User: The target is a calcineurin-like phosphoesterase domain-containing protein from a marine sediment metagenome.
Target sequence: MSRVLAIGDLHLRWERLGYFNFCSDICEEYDCDKVVFMGDVVESHGVSFHMRHPDAPGSLKEYEQTKKAVSRWYKRFPKAIVTIGNHDERLIRLAHTVGIPESRLKSFEDDWGTPKWRWKYDHIIDDVYYYHGTGQGGTYPASNAVRKMLMSCVLGHNHSASGIKWYANPKRRIFACDTGCGIDDKAMAFAYGKHNKQRSILSCAVIIDGIPYVEPMPCSRGEKYHDSNFRRED
Starting minibinder sequence: MTKDLKEFLRLHRKSEKVQEKLRKRMDKLAKVVKENPGNKELKDKADAKVEVLEAKQKVIRAKIDAILARNA

This is the structural model for those sequences.
């Protein structure tokens, strides 16, 4: 059975400072042999703006900074599944429909320079269903998915959801896992005016031989992954 | 295994196959455009094959989403 690292939403390049190192350390701690990104890897606002308005001041710079951030994560996790969110899918099709230069008519893997990643709607590993979680809401989005799917599920998407709920009958035991995320609420608010009503829960998940664990990120003042220990590349 | 789980797994397998074909057709479209710059006819012909697979995938994904919604 596999040892899976499930990485929450990132919104690159505006991921929470320290989250990269946190995920890398968790990967090593659990000796993970598979990686799944739970969607919304890239921040779509700046990238979709560039695709629509390529000549606008600053639009190319933001797109290139996003590609640089993707490259950093790809180099650390070169073999991964990326579950596609609605934003990721729209970026691929937007590039095709708005007359972007021919050199940009590429698969998601080629466009982001991630040839060993597979960008997919969902994925199943050891009877565990991984998908972004679009359309699941409320306090317990993964629990809603498990009740609907009747199999173990791992979700990203909801930045304020993190945790595990178990379900059992005499023949099987299944779980619902919400991963939490790696976004930076303050950076997103500053860059795009986006304000979340609930604070994001910074965590990732690992599924080790079919057993889920959610790892909270120790990022308070004085802790290892506090953002003062890192700086945003600009 | 429940009837809905069996149908979900069948649709998931279909979705995977369509996605793989779509990826290959997108790669072929990119090759056509690179090798035939300015040839709108060849571009549109290759893109039409991508559009067929995109439409097929949208139908499959809508059915999967419907299963997720009705078993709440």
Structures and verdicts alike are computed here; no affinity has been measured. The first round makes two edits in the binder's helix 1, L5I and E16F. Is the pair a neutral change as far as predicted binding goes?

Advisor: No, it's predicted to be detrimental, so the starting design remains the current lead. In that design, L5 packs against the target's M151, while E16 forms a salt bridge with the target's K120 and sits near the like-charged D122. The variant has no pose clear enough to show its new contacts. Phenylalanine can't pair with K120, which may be part of the cost, but the two edits aren't separated.

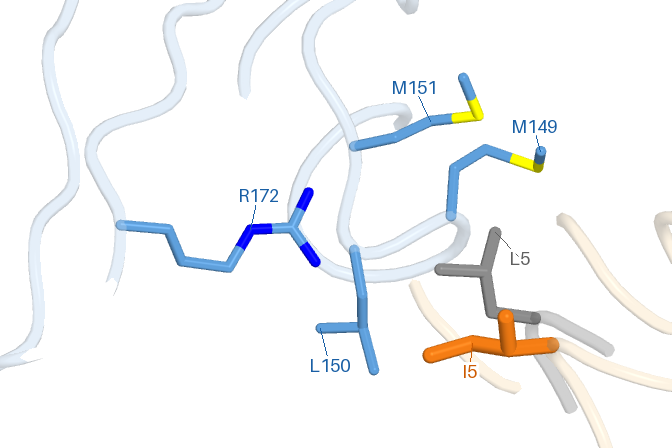
Close-up of L5I, with the old side chain in gray, the new one in orange and the target's M149, L150, M151 and R172 in blue. In every panel, a dashed line is a polar contact in that particular model; the text follows the consensus of the predictions, so the two can differ.

User: The next round pairs L9Y on helix 1 with E51R on helix 2. If you have time, could you check whether this is predicted to give the target a stronger partner than the current lead?

Advisor: Yes, a stronger partner by prediction, and both edits are carried forward. L9 makes only marginal contact with the target's I124. Y9 packs against I124 and M151 and adds a hydrogen bond to D127. E51 has no lasting contact, and R51 gains just a light touch on the target's H96. Elsewhere, R23 and M26 of the binder now pack on the target's E109 and S107. Tyrosine probably suits this spot because it offers both a ring and a polar group, though the round can't say how much R51 contributes.

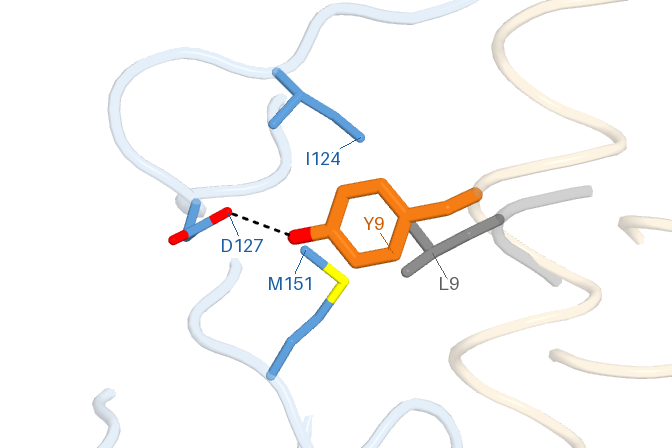
Close-up of L9Y beside the target's I124, D127 and M151.

User: Now a single edit near the end of helix 2, L68F. Is it correct to say that this variant is predicted to outperform the current lead in binding the target?

Advisor: Correct; it's predicted to outperform it, and F68 joins the current lead. L68 packs on the target's Y131 and M149, and its backbone hydrogen-bonds to K148. F68 no longer shows that backbone bond, but its side chain packs on Y131, A145, K148 and M149. The likely reason is size: the larger aromatic side chain covers more of this patch.

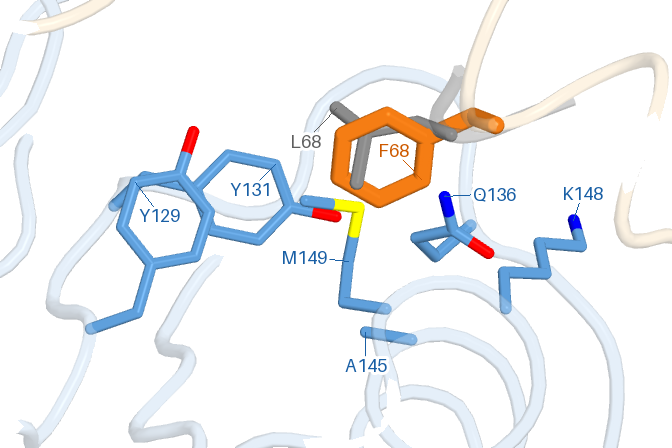
Close-up of L68F with the target's Y129, Y131, Q136, A145, K148 and M149.

User: Three positions further along helix 2 comes N71H. Is that a neutral change for predicted binding?

Advisor: No, it's predicted to be detrimental, and N71 stays. The contacts don't explain why: asparagine packs on the target's K148, and so does histidine.

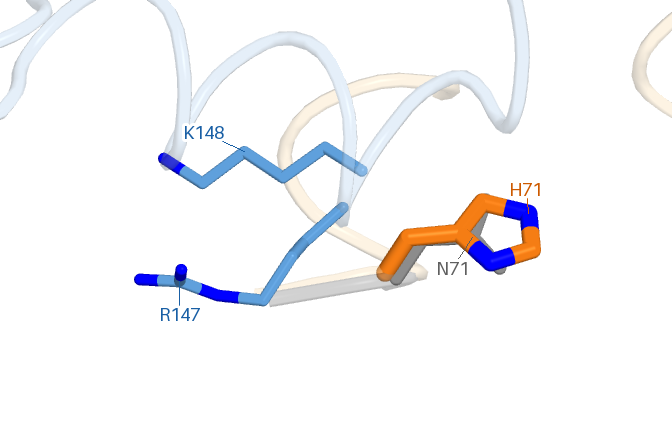
Close-up of N71H near the target's R147 and K148.

User: The next round has two edits on helix 1, L5S and D27L. Could you check whether they're predicted to make a stronger partner for the target than the current lead?

Advisor: No, a much weaker one is predicted, and the current lead is unchanged. L5 packs on the target's M151. D27 hydrogen-bonds to the target's S107, although it also lies near D110, which carries the same charge. The variant's pose is too uncertain to read. Serine is smaller and more polar than leucine, and leucine can't make aspartate's side-chain hydrogen bond, so either edit could hurt. The round doesn't tell them apart.

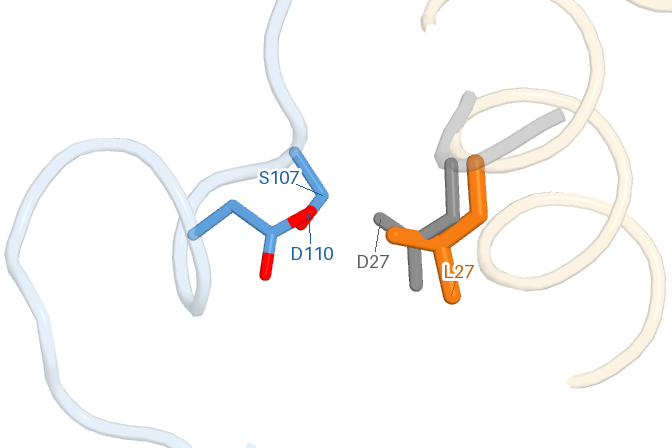
Close-up of D27L beside the target's S107 and D110.

User: What about F8Y on helix 1 together with E54R on helix 2? Is it correct to say that this variant is predicted to outperform the current lead?

Advisor: Incorrect; it's predicted to underperform by a wide margin, so neither edit is kept. F8 packs on the target's Y129, M149 and M151, a largely greasy pocket. E54 has no steady contact in the current lead. The new pose can't be trusted for detail. One possible reason is that tyrosine brings a polar hydroxyl into that greasy setting, but E54R changes at the same time and may share the blame.

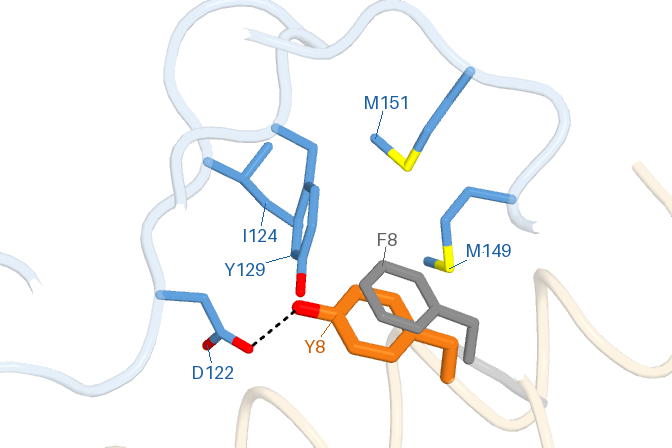
Close-up of F8Y with the target's D122, I124, Y129, M149 and M151.

User: F8Y returns in the next round, this time with F68R on helix 2. Is the pair neutral for predicted binding?

Advisor: No, it's predicted to be strongly detrimental, and both phenylalanines stay. F8 packs on the target's Y129, M149 and M151, and F68 on its Y131, A145, K148 and M149. No reliable pose shows where Y8 and R68 end up. Arginine puts a positive charge where an aromatic ring was packing, close to the target's K148, which probably doesn't help. This round alone can't divide the loss between the two edits.

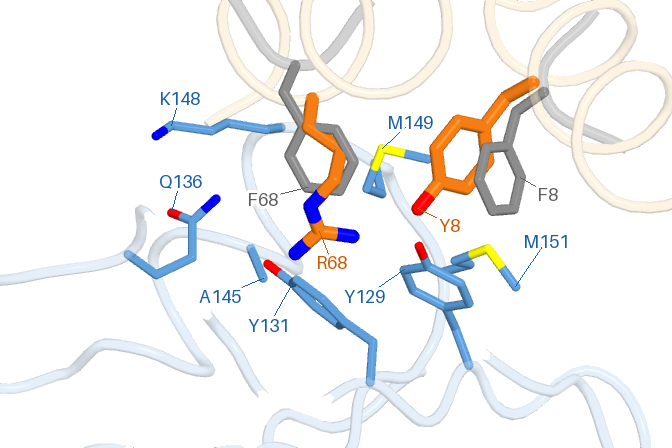
Close-up of F8Y and F68R with the target's Y129, Y131, Q136, A145, K148, M149 and M151.

User: Next is D47L, alone, on helix 2. Could you see whether it's predicted to give the target a stronger partner than the current lead?

Advisor: Yes, a stronger partner is predicted, and L47 is carried forward. D47 has no steady contact with the target, whereas L47 packs on its A95. Swapping a charged side chain for a greasy one probably suits that small nonpolar neighbor. Other contacts change too: the binder's K43 gains a salt bridge with the target's E102, and N71 gains a hydrogen bond to the backbone of K148. Q19 loses its packing on K120.

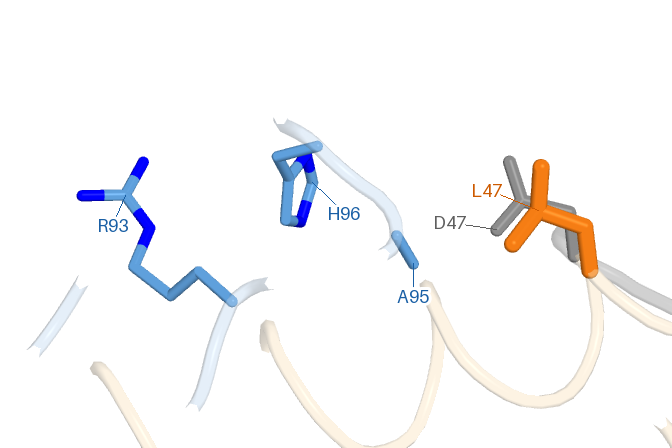
Close-up of D47L near the target's R93, A95 and H96.

User: At the binder's very last residue, in a loop, the edit is A72Q. Is it correct to say that it's predicted to outperform the current lead?

Advisor: Incorrect; predicted performance is on par, and A72 stays. Alanine only grazes the target's K148, while glutamine packs on it properly. That extra contact brings no predicted gain, perhaps because it lies at the chain's end.

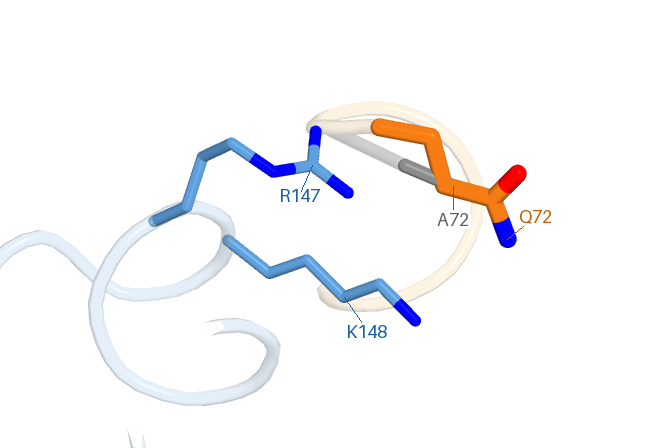
Close-up of A72Q with the target's R147 and K148.

User: Back at position 68, the edit is F68I. Is it a neutral change in predicted binding?

Advisor: No, it's predicted to be severely detrimental, and F68 stays. In the current lead, F68 packs on the target's Y129, Y131, K148 and M149. I68 keeps K148 and M149 but loses both tyrosines, and the neighboring I67 loses its packing on M149. A new hydrogen bond from R51 to the backbone of the target's H96 doesn't make up for this. Isoleucine is greasy but smaller and not aromatic, which probably explains the lost tyrosine contacts.

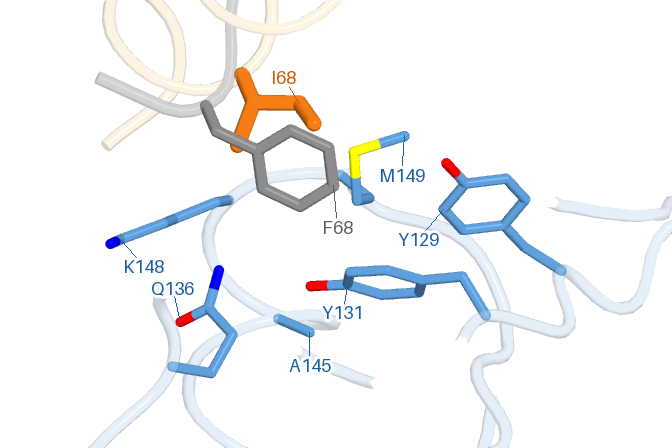
Close-up of F68I with the target's Y129, Y131, Q136, A145, K148 and M149.

User: On helix 2, K43R swaps one positive side chain for another. Is it predicted to make a stronger partner than the current lead?

Advisor: No, an equivalent one is predicted, so K43 stays. Lysine packs on the target's E102 and L105 and forms a salt bridge with E102. Arginine does all of this too. The binder's Q19 also regains packing on K120, with no predicted benefit. Keeping the positive charge beside E102 is the likely reason the swap is tolerated.

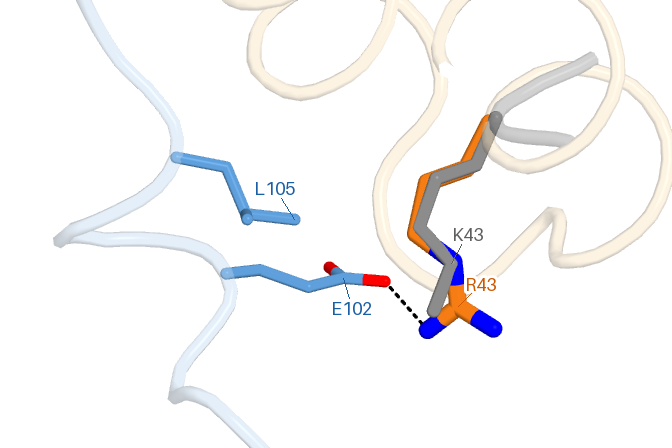
Close-up of K43R beside the target's E102 and L105.

User: Now F68R is tried by itself. Is it correct to say that this variant is predicted to outperform the current lead?

Advisor: Incorrect; it's predicted to underperform badly, and F68 remains. The binder shifts on the target. R68 finds a salt bridge with D122 but gives up F68's packing on Y129, Y131, K148 and M149. Y9 loses its hydrogen bond to D127, and H12 loses its own to D122. One new charge pair apparently can't replace the aromatic packing. It also shows that F68R is enough by itself for a large predicted loss, so the earlier pairing says little about F8Y.

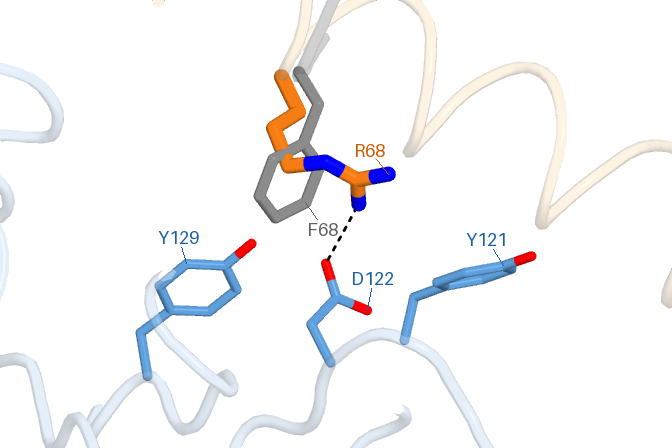
Close-up of F68R in its shifted pose, with the target's Y121, D122 and Y129.

User: K43R comes back alongside E20D on helix 1. Is this pair neutral as far as predicted binding goes?

Advisor: Yes, neutral by prediction, and the current lead holds. E20 barely reaches the target's R118, and the shorter D20 has no steady contact. R43 again packs on E102 and L105 and keeps the salt bridge with E102. There was little contact to lose at position 20, and the charge at 43 is preserved.

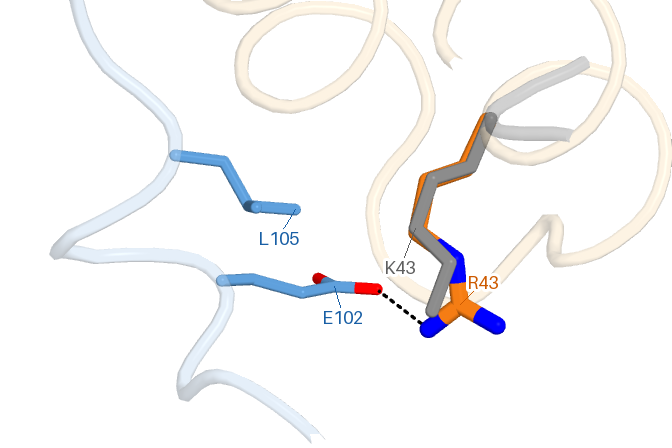
Close-up of K43R from the paired round, with the target's E102 and L105.

User: Two glutamates on helix 1 are shortened together, E16D and E20D. Could you check whether the result is predicted to be a stronger partner than the current lead?

Advisor: No, an equivalent one is predicted, and both glutamates stay. E16 bridges to the target's K120 and sits near D122, which has the same charge. D16 keeps the bridge and packs on K120. Position 20 moves from a faint contact with R118 to an equally faint one with K120. The negative charge at 16 is retained, which probably matters more than the side chain's length.

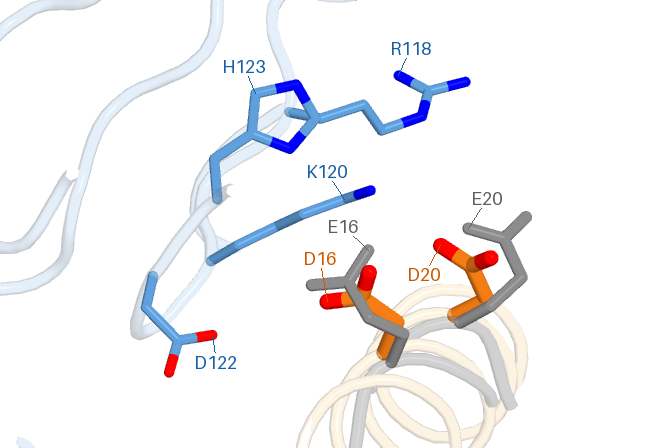
Close-up of E16D and E20D near the target's R118, K120, D122 and H123.

User: Further along helix 1, A30G removes a small side chain. Is it correct to say that it's predicted to outperform the current lead?

Advisor: Incorrect; it's predicted to perform on par, and A30 stays. Alanine packs on the target's K106, while glycine only brushes L105 and K106. The K43 bridge to E102 and H12's packing on H123 also disappear, while G38's backbone gains a hydrogen bond to E102. These changes may offset one another, but the contacts don't settle it.

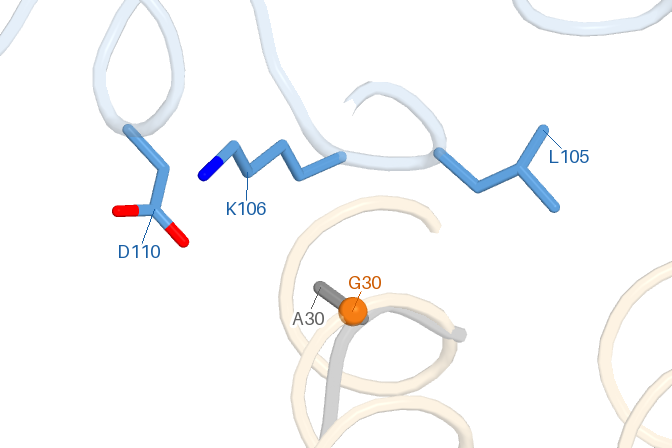
Close-up of A30G with the target's L105, K106 and D110.

User: The next round pairs K43F with N71G, both on helix 2. Is that neutral for predicted binding?

Advisor: No, it's predicted to be detrimental, and neither edit is kept. K43 packs on the target's E102 and L105 and bridges to E102. F43 keeps the packing but can't form the bridge. N71 packs on K148 and hydrogen-bonds to its backbone, while G71, lacking a side chain, just skims R147 and K148. Both losses could contribute, and the round doesn't separate them.

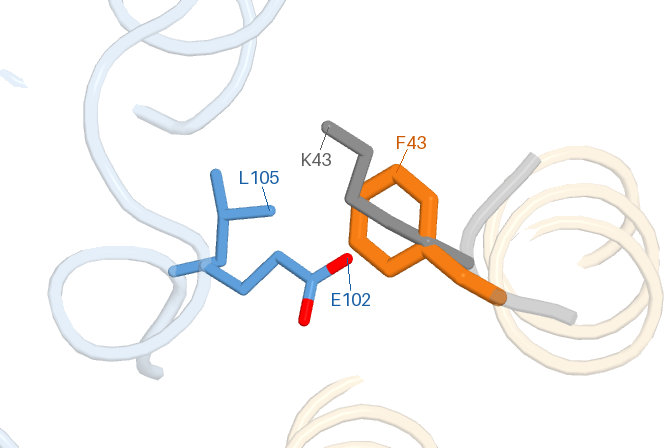
Close-up of K43F beside the target's E102 and L105.

User: Then come E16R on helix 1 and K58R on helix 2. Are they predicted to give the target a stronger partner than the current lead?

Advisor: No, a far weaker one is predicted, and the current lead stands. E16 has its salt bridge with the target's K120, and K58 lies near the like-charged R93. The variant's pose isn't dependable enough to show what replaces them. R16 would reverse the charge that pairs with K120, a plausible cause, whereas K58R keeps the same charge. Still, the edits are tested only together.

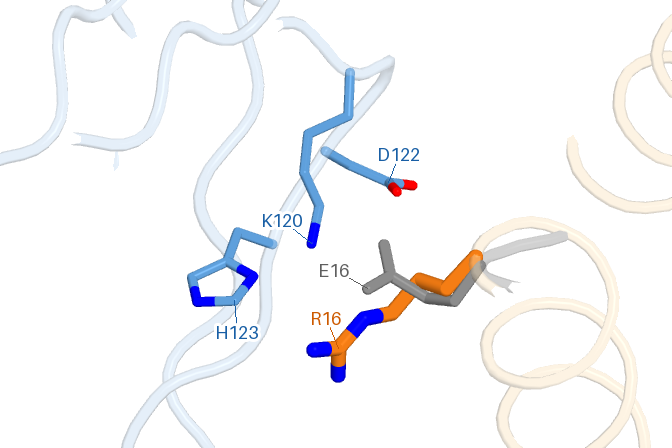
Close-up of E16R with the target's K120, D122 and H123.

User: Which design comes out on top overall, and what does this target seem to want from a binder?

Advisor: The best is the lead set by D47L. It carries L9Y, E51R, L68F and D47L, and is predicted to be far better than the start.
Final binder sequence: MTKDLKEFYRLHRKSEKVQEKLRKRMDKLAKVVKENPGNKELKDKALAKVRVLEAKQKVIRAKIDAIFARNA

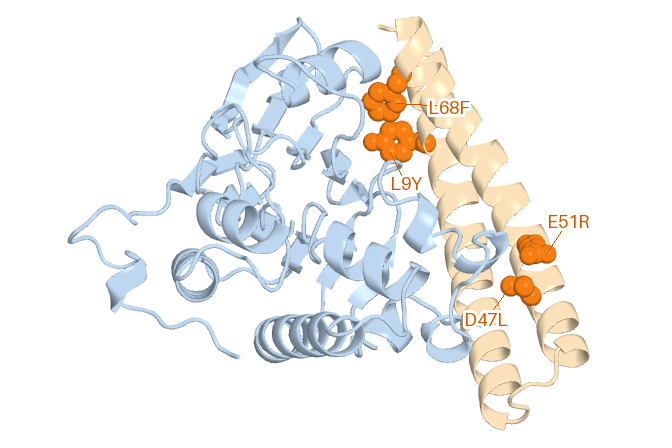
The whole final complex, with the target in pale blue, the binder in pale orange and the side chains that differ from the start as orange spheres.

The predictions favor a greasy, aromatic anchor at the end of helix 2. At position 68, phenylalanine beats leucine, isoleucine and arginine, and it packs on the target's Y129, Y131, K148 and M149. Avoid shrinking or charging it. On helix 1, F8 covers part of the same patch. Keeping it is prudent, although F8Y is only ever tested with another edit. The same caution applies to L5 on M151.

Position 9 appears to suit tyrosine, which packs on I124 and M151 and bonds to D127, though its gain is shared with E51R. Position 47 favors leucine over aspartate, next to A95.

Charges should match their neighbors. Position 16 is best kept negative opposite K120: aspartate is tolerated, while phenylalanine and arginine appear only in losing pairs. Position 43 accepts lysine or arginine near E102, and the loss with phenylalanine is shared with N71G. D27, which bonds to S107, is also worth keeping, with the same doubt about its partner edit.

N71 looks worth keeping, since histidine alone is predicted to be worse, for reasons the contacts don't show. Positions 20, 30 and 72 tolerate the small changes tried, so they offer little to gain. The broader lesson is that a new contact isn't enough: R68 gains a salt bridge and Q72 gains packing, yet neither improves the predicted binding.